# Reshaping a minibinder for a MerR family regulator

The starting design was a 67-residue minibinder whose three helices all lay against its target, a MerR family DNA-binding transcriptional regulator from unclassified Elusimicrobiota. All structures and binding effects described here were inferred by computation, and none was measured.

Target sequence, possibly a single domain: MGRLYRPVKRTTATPVYTIGAASRLTGIPIWTLRWIERHGLLRPSRTQGRQRLYTDVDLTRLRDVRGLMEQKVNLAGIRVILRLRD

Starting binder: MSEEEILFQLKKQNPETQKVDREAERRLEEAEARGASGPEIDAIEDEADKAFEKVEAEVTKAFKAAQ

Here is the predicted structure of the unmutated complex.
């Protein structure tokens, strides 16, 4: 038996995630996701109510940021590394 | 360590930040399980944002007072 229920916001072709779902899927606390956005490392889409929507591409980038933070790379270093990978 | 880095660590490690984080996650997960969408999810996120801002302001105030 698989899972009975997994609530995920659905659009036509590209799923999007609330900040809570992004937090669960990446293991990054919500406070830290907000910090990442404030420092320009990732800018999720916003609803008209200004709430955050993350895509699968965003989750991949968040996991990269998490890995760099776990390696103790500071903000300046994370910015440089992400820019070189773009 | 810069003041900005010190404040980041103080806020991130603060038990109240972690409590707000867990409560927001719990509320979002429960609302999503009920099939809530749109305005209810937005309201939960807005309330969490305000709670985080309050904790962050308190941490910053305490840090400045200790200098």
């Amino acid at each position: 038996m698989g899972r009975l229920y997994r609530p995920v916001k659905r659009t036509t072709a590209t799923p999007v995630y609330t900040i809570g779902a992004a937090s669960r899927l990446t293991g990054i606390p919500i406070w830290t996701l907000r910090w990442i956005e404030r420092h320009g490392l990732l800018r999720p889409s916003r609803t008209q109510g200004r709430q955050r929507l993350y895509t699968d591409v965003d989750l991949t980038r968040l996991r990269d940021v998490r890995g760099l933070m776990e390696q103790k790379v500071n903000l300046a270093g994370i910015r440089v590394i992400l820019r070189l990978r773009d | 360590m810069s003041e900005e880095e010190i404040l980041f660590q103080l806020k991130k490690q603060n038990p109240e930040t972690q409590k707000v984080d867990r409560e927001a996650e719990r509320r979002l997960e429960e609302a999503e399980a009920r099939g809530a969408s749109g305005p209810e999810i937005d309201a939960i996120e807005d309330e969490a944002d305000k709670a985080f801002e309050k904790v962050e302001a308190e941490v910053t105030k305490a840090f400045k007072a200790a200098q």

The binder's Phe8, Lys11, Lys12, Thr17 and Phe52 surrounded target Trp31, while its Asp21 hydrogen-bonded to the backbone of target Ile30 and Trp31. Acidic side chains on binder helices 2 and 3 paired with target Arg24, Arg34, Arg38 and Arg52. Each mutant was built on the running best, initially this design, and compared with it.

## D21L+E45L

Like Asp21, binder Glu45 hydrogen-bonded to the target backbone, in its case at Arg52. Replacing both with leucine was far inferior by the score. The mutant could not be placed reliably, perhaps because leucine side chains cannot accept hydrogen bonds.

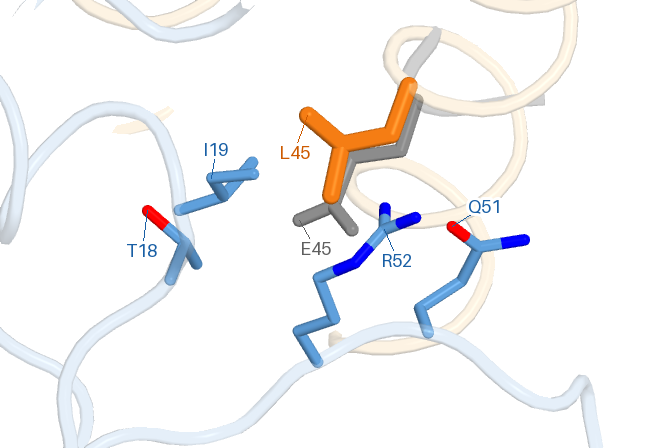
E45L overlaid on the earlier pose, with the old side chain gray, the new one orange, and target Ile19, Gln51 and Arg52 blue. Throughout, dashed lines are the polar contacts of just the one model drawn; the text counts only contacts that most of the models share.

## K11I+K12D+D49E

Both binder lysines rested on target Trp31, and binder Asp49 bridged target Arg34 and Arg52. The modelled interaction became much weaker. The new Ile11 and Asp12 still touched the tryptophan, but Glu49 paired only with Arg34, so the longer acid may have fitted poorly between the arginines.

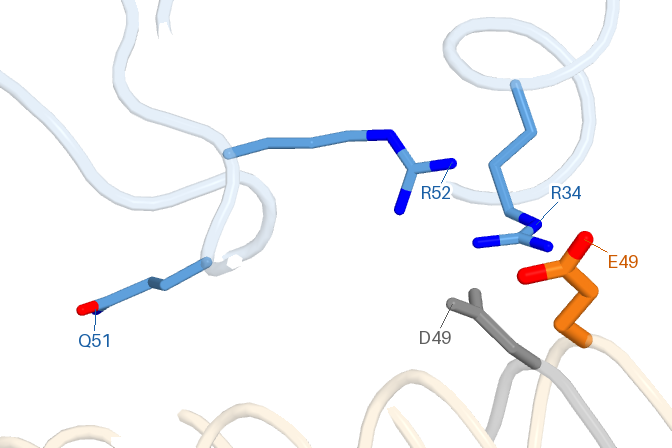
D49E beside target Arg34, Gln51 and Arg52.

## D21F+G35Y+D49W

Aromatic rings replaced the binder's backbone-binding Asp21, its arginine-binding Asp49 and Gly35, a loop residue without a steady partner. The model rated this mutant far less likely to bind. No dependable arrangement emerged, plausibly because bulky rings could not substitute for the two carboxylates.

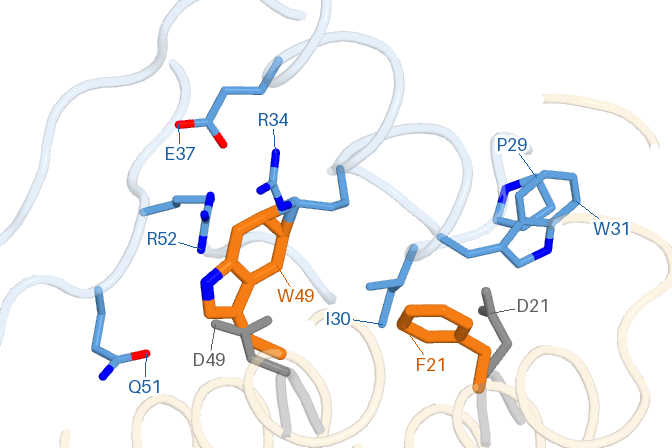
D21F and D49W near target Ile30, Trp31, Arg34 and Arg52.

## F8A+K12F+L28A

Binder Phe8 nestled among target Trp31, Trp35 and Met69, while binder Lys12 and Leu28 touched target Trp31 and Gly20, respectively. The mutant was far inferior by the score. Its position was uncertain, but the alanines probably removed useful nonpolar surface.

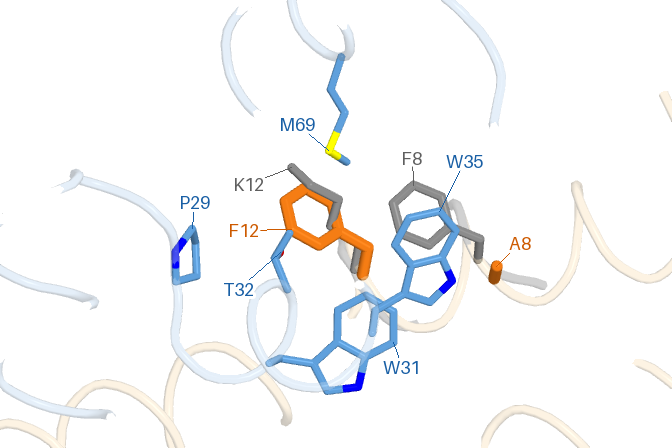
K12F and F8A overlaid on the earlier pose, near target Trp31, Trp35 and Met69.

## E4P+K11F+E25H

Binder Glu4 hydrogen-bonded to target His39, Lys11 lay on target Trp31, and Glu25 paired with target Arg24. The modelled interaction grew stronger, and this mutant became the running best.

Pro4 met target His39 and Leu75, and its backbone hydrogen-bonded to target Trp35. Phe11 spanned both target tryptophans, and His25 bonded to target Ser23 while touching Ile30. The binder's unchanged Glu5 also reached target Asn74 and Leu75. Broader nonpolar coverage may explain the gain, though no replacement was tested alone.

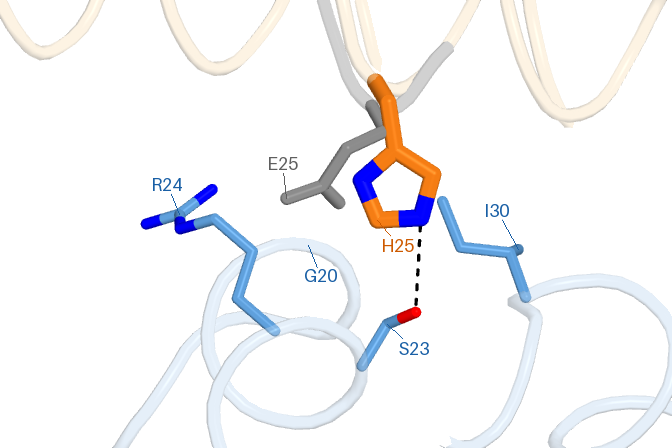
E25H among target Ser23, Arg24 and Ile30.

## G38W+E45Y

On binder helix 3, Gly38 had no lasting contact and Glu45 touched target Gln51. This mutant was less likely to bind, by the model. Trp38 found a patch around target Tyr17, and Tyr45 met target Ile19, Ile30 and Arg52. However, binder Pro4 lost its contacts, suggesting that added bulk here unseated helix 1.

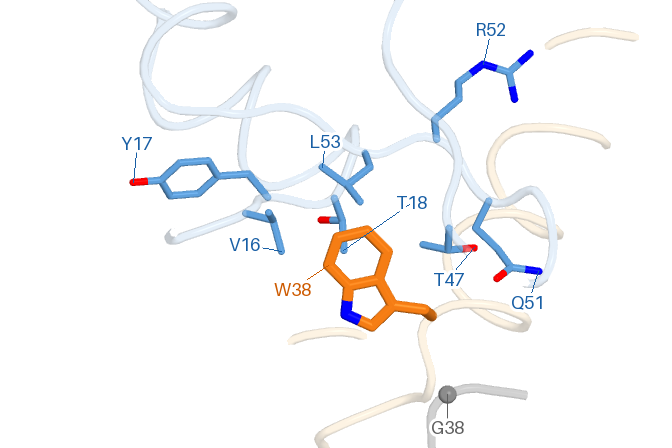
G38W against target Val16, Tyr17, Thr18, Thr47 and Leu53.

## K12E+T17L+E32M

Binder Lys12 and Thr17 flanked target Trp31, and Glu32 bonded to target Thr18 and Arg24. The modelled interaction was essentially unchanged, so the running best stayed. Glu12 and Leu17 still touched the tryptophan. Met32 had no regular partner, a loss perhaps offset by binder His25 engaging target Arg24.

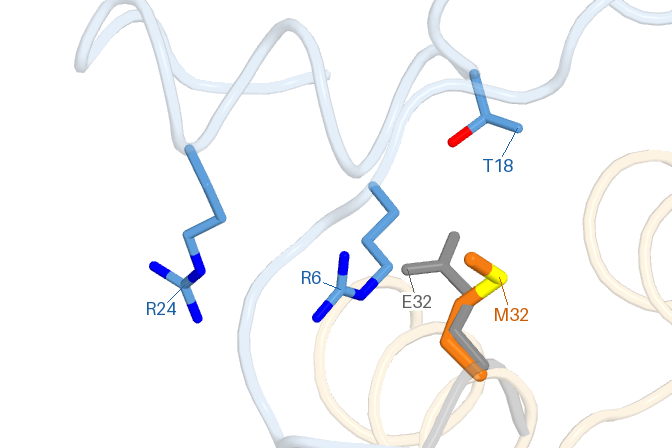
E32M near target Arg6, Thr18 and Arg24.

## E5A+E53D

Binder Glu5 hydrogen-bonded to the backbone of target Leu75, whereas Glu53 only grazed target Arg34. The pair of replacements proved inferior by the score. Asp53 gained a salt bridge to that arginine, but Ala5 lost contact and binder Pro4 loosened, which points to poorer anchoring of helix 1.

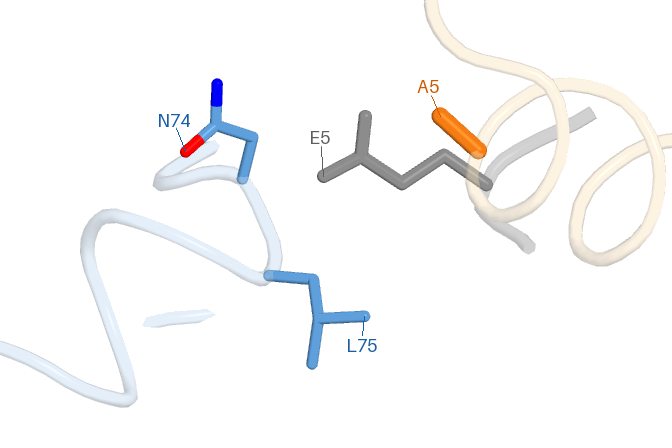
E5A beside target Asn74 and Leu75.

## E5A+T17E+F52Y

Binder Glu5 was removed again, along with Thr17 beside target Trp31 and Phe52, which lay across target Ile30, Trp31 and Arg34. The modelled interaction weakened sharply. Glu17 and Tyr52 kept those neighbours, while Ala5 held nothing. Extra polarity near the tryptophan may have added a cost, but the contacts do not settle this.

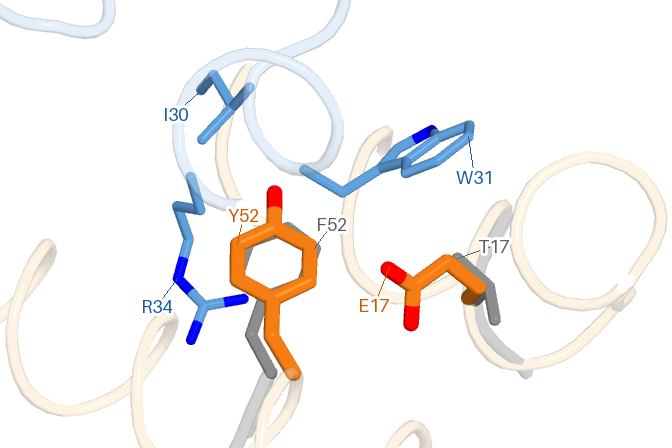
F52Y and T17E around target Ile30, Trp31 and Arg34.

## E29P+E32N+F52A

Binder Glu29 and Glu32 both met target Arg24, and Phe52 covered target Ile30 and Trp31. By the model, binding became much less likely. Pro29 lost contact, Asn32 shifted to target Leu4, and Ala52 scarcely reached target Arg34. Both the missing ring and a proline within helix 2 could have contributed.

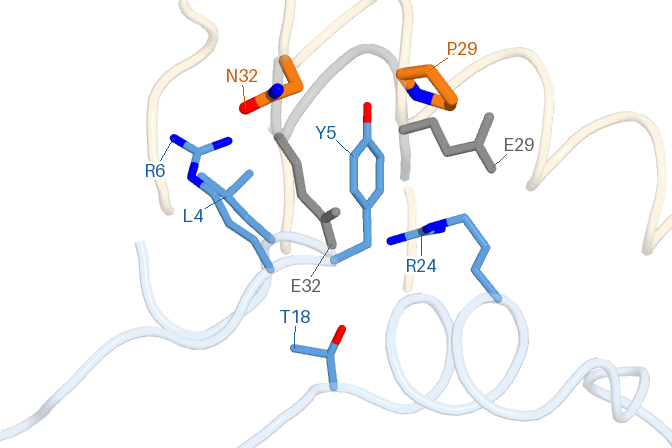
E32N and E29P near target Leu4, Thr18 and Arg24.

## T17I+D46A

Binder Thr17 touched target Trp31, and Asp46 formed a salt bridge with target Arg50. The mutant was about level by the score and was not kept. Ile17 preserved the tryptophan contact while Ala46 had no partner, so that salt bridge appeared dispensable.

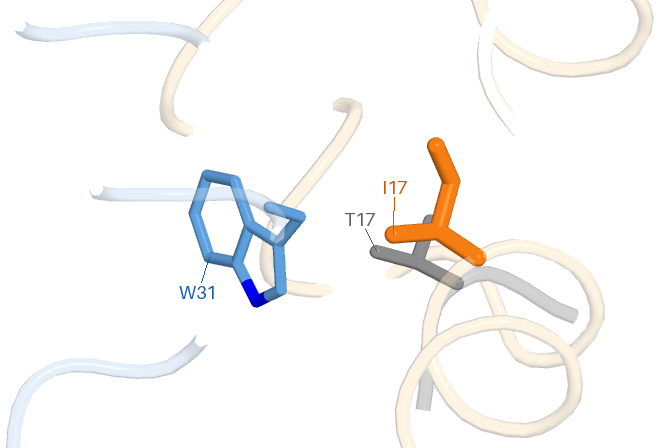
T17I beside target Trp31.

## E5D+L28F

Binder Glu5 held target Asn74 and Leu75, while Leu28 by now only brushed target Gly20. The mutant was more likely to bind, by the model, and became the running best.

Asp5 retained the backbone hydrogen bond to Leu75, and Phe28 settled against target Ile19, Gly20 and Ile30. Binder Glu45 also engaged target Ile19 and Arg52. The ring plausibly filled a nonpolar patch better than leucine, although the shorter acid may have helped too.

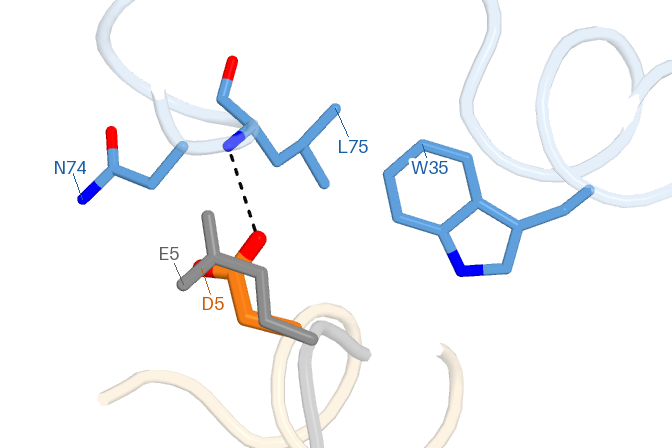
E5D near target Trp35, Asn74 and Leu75.

## P4E+F28L

Binder Pro4, touching target Trp35, His39 and Leu75, and Phe28, on the patch around target Gly20, reverted to their starting residues. The result was inferior by the score. Glu4 reached His39 and Leu75 but lacked the bond to Trp35, and Leu28 merely skimmed the patch. Either loss could account for the decline.

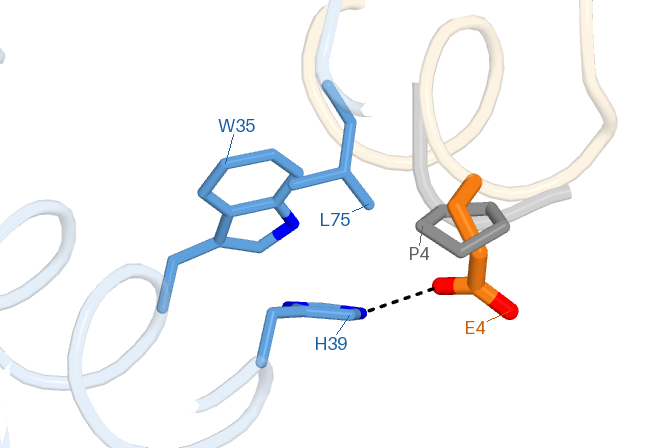
P4E beside target Trp35, His39 and Leu75.

## A24L+E45R

Binder Ala24 hardly reached target Ile30, while Glu45 bonded to both the backbone and side chain of target Arg52. The modelled interaction got far weaker. Leu24 added little contact. Arg45 paired with target Glu37 but sat close to Arg52, where repulsion probably hurt, and helix 1 lost contacts with target Trp35.

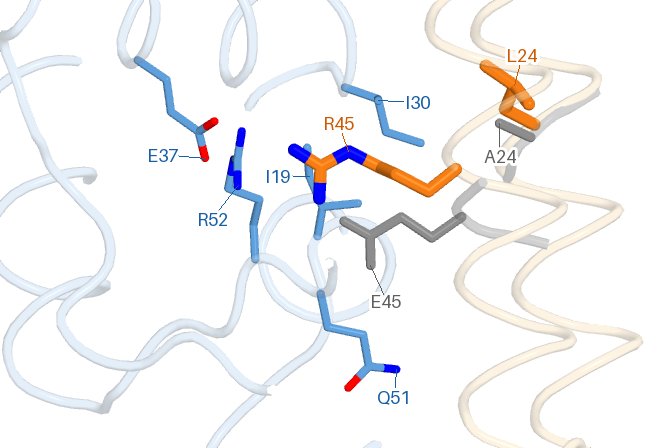
E45R and A24L near target Ile30, Glu37 and Arg52.

## F8I+E32W

Binder Phe8 touched target Trp31, Thr32, Trp35 and Met69, and Glu32 met target Tyr5 and Arg24. The model judged this mutant less likely to bind. Ile8 reached only the tryptophans, and Trp32 found no stable contact. Since an earlier mutant tolerated losing Glu32, the smaller side chain at position 8 seemed the likelier cause.

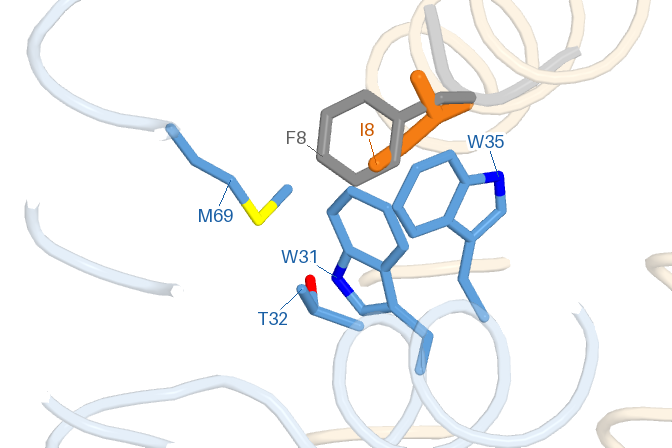
F8I among target Trp31, Thr32, Trp35 and Met69.

## D42E+E45D+E56K

On binder helix 3, Asp42 paired with target Arg10, Glu45 with target Arg52, and Glu56 with target Arg34 and Arg38. The mutant was far inferior by the score. Asp45 kept its salt bridge without the backbone bond, Glu42 lost its bridge, and Lys56 put positive charge beside Arg38. Poorer charge matching was the probable reason.

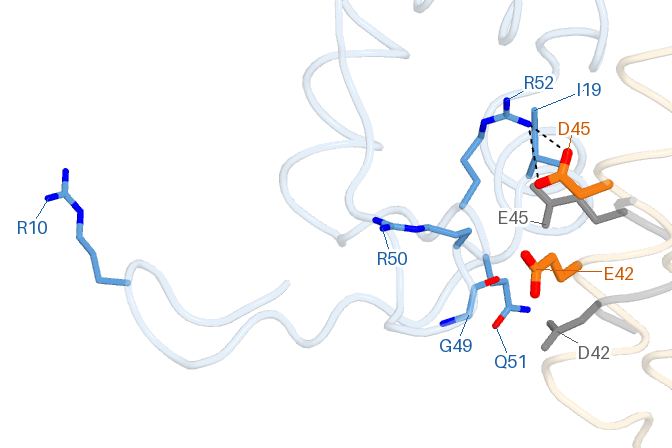
E45D and D42E near target Arg10, Gln51 and Arg52.

## The final design

The best design carried E4P+E5D+K11F+E25H+L28F. It was far superior to the start by the score, and its interface was predicted with confidence.

Final binder: MSEPDILFQLFKQNPETQKVDREAHRRFEEAEARGASGPEIDAIEDEADKAFEKVEAEVTKAFKAAQ

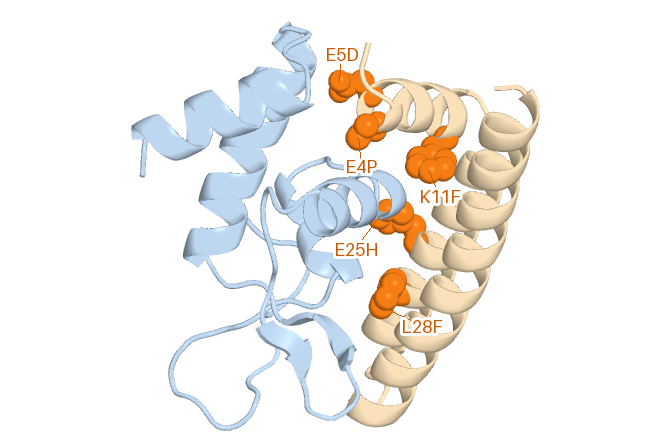
The final complex, with the target pale blue, the binder pale orange and the side chains changed from the start as orange spheres.

## What this target wants

The predictions favor aromatic cover for the target's nonpolar surface: phenylalanines at binder positions 8, 11 and 52 around target Trp31, and at 28 against target Ile19, Gly20 and Ile30. They also favor Pro4 near target Trp35, His25 near target Ser23, and acids that reach the target backbone, namely binder Asp5, Asp21 and Glu45. Along helix 3, Asp42, Glu45, Asp49 and Glu56 complement the target's arginines. Because replacements came in groups, these individual roles remain inferences.

Binder position 17 appeared to accept leucine or isoleucine, and the acids at 32 and 46 seemed optional. The predictions argue against shrinking the interface phenylalanines, facing arginines with positive charge, putting proline inside helix 2, or trading the backbone-binding acids for nonpolar groups. New contacts alone were not enough, as mutants that gained them on helix 3 while loosening helix 1 were inferior by the score.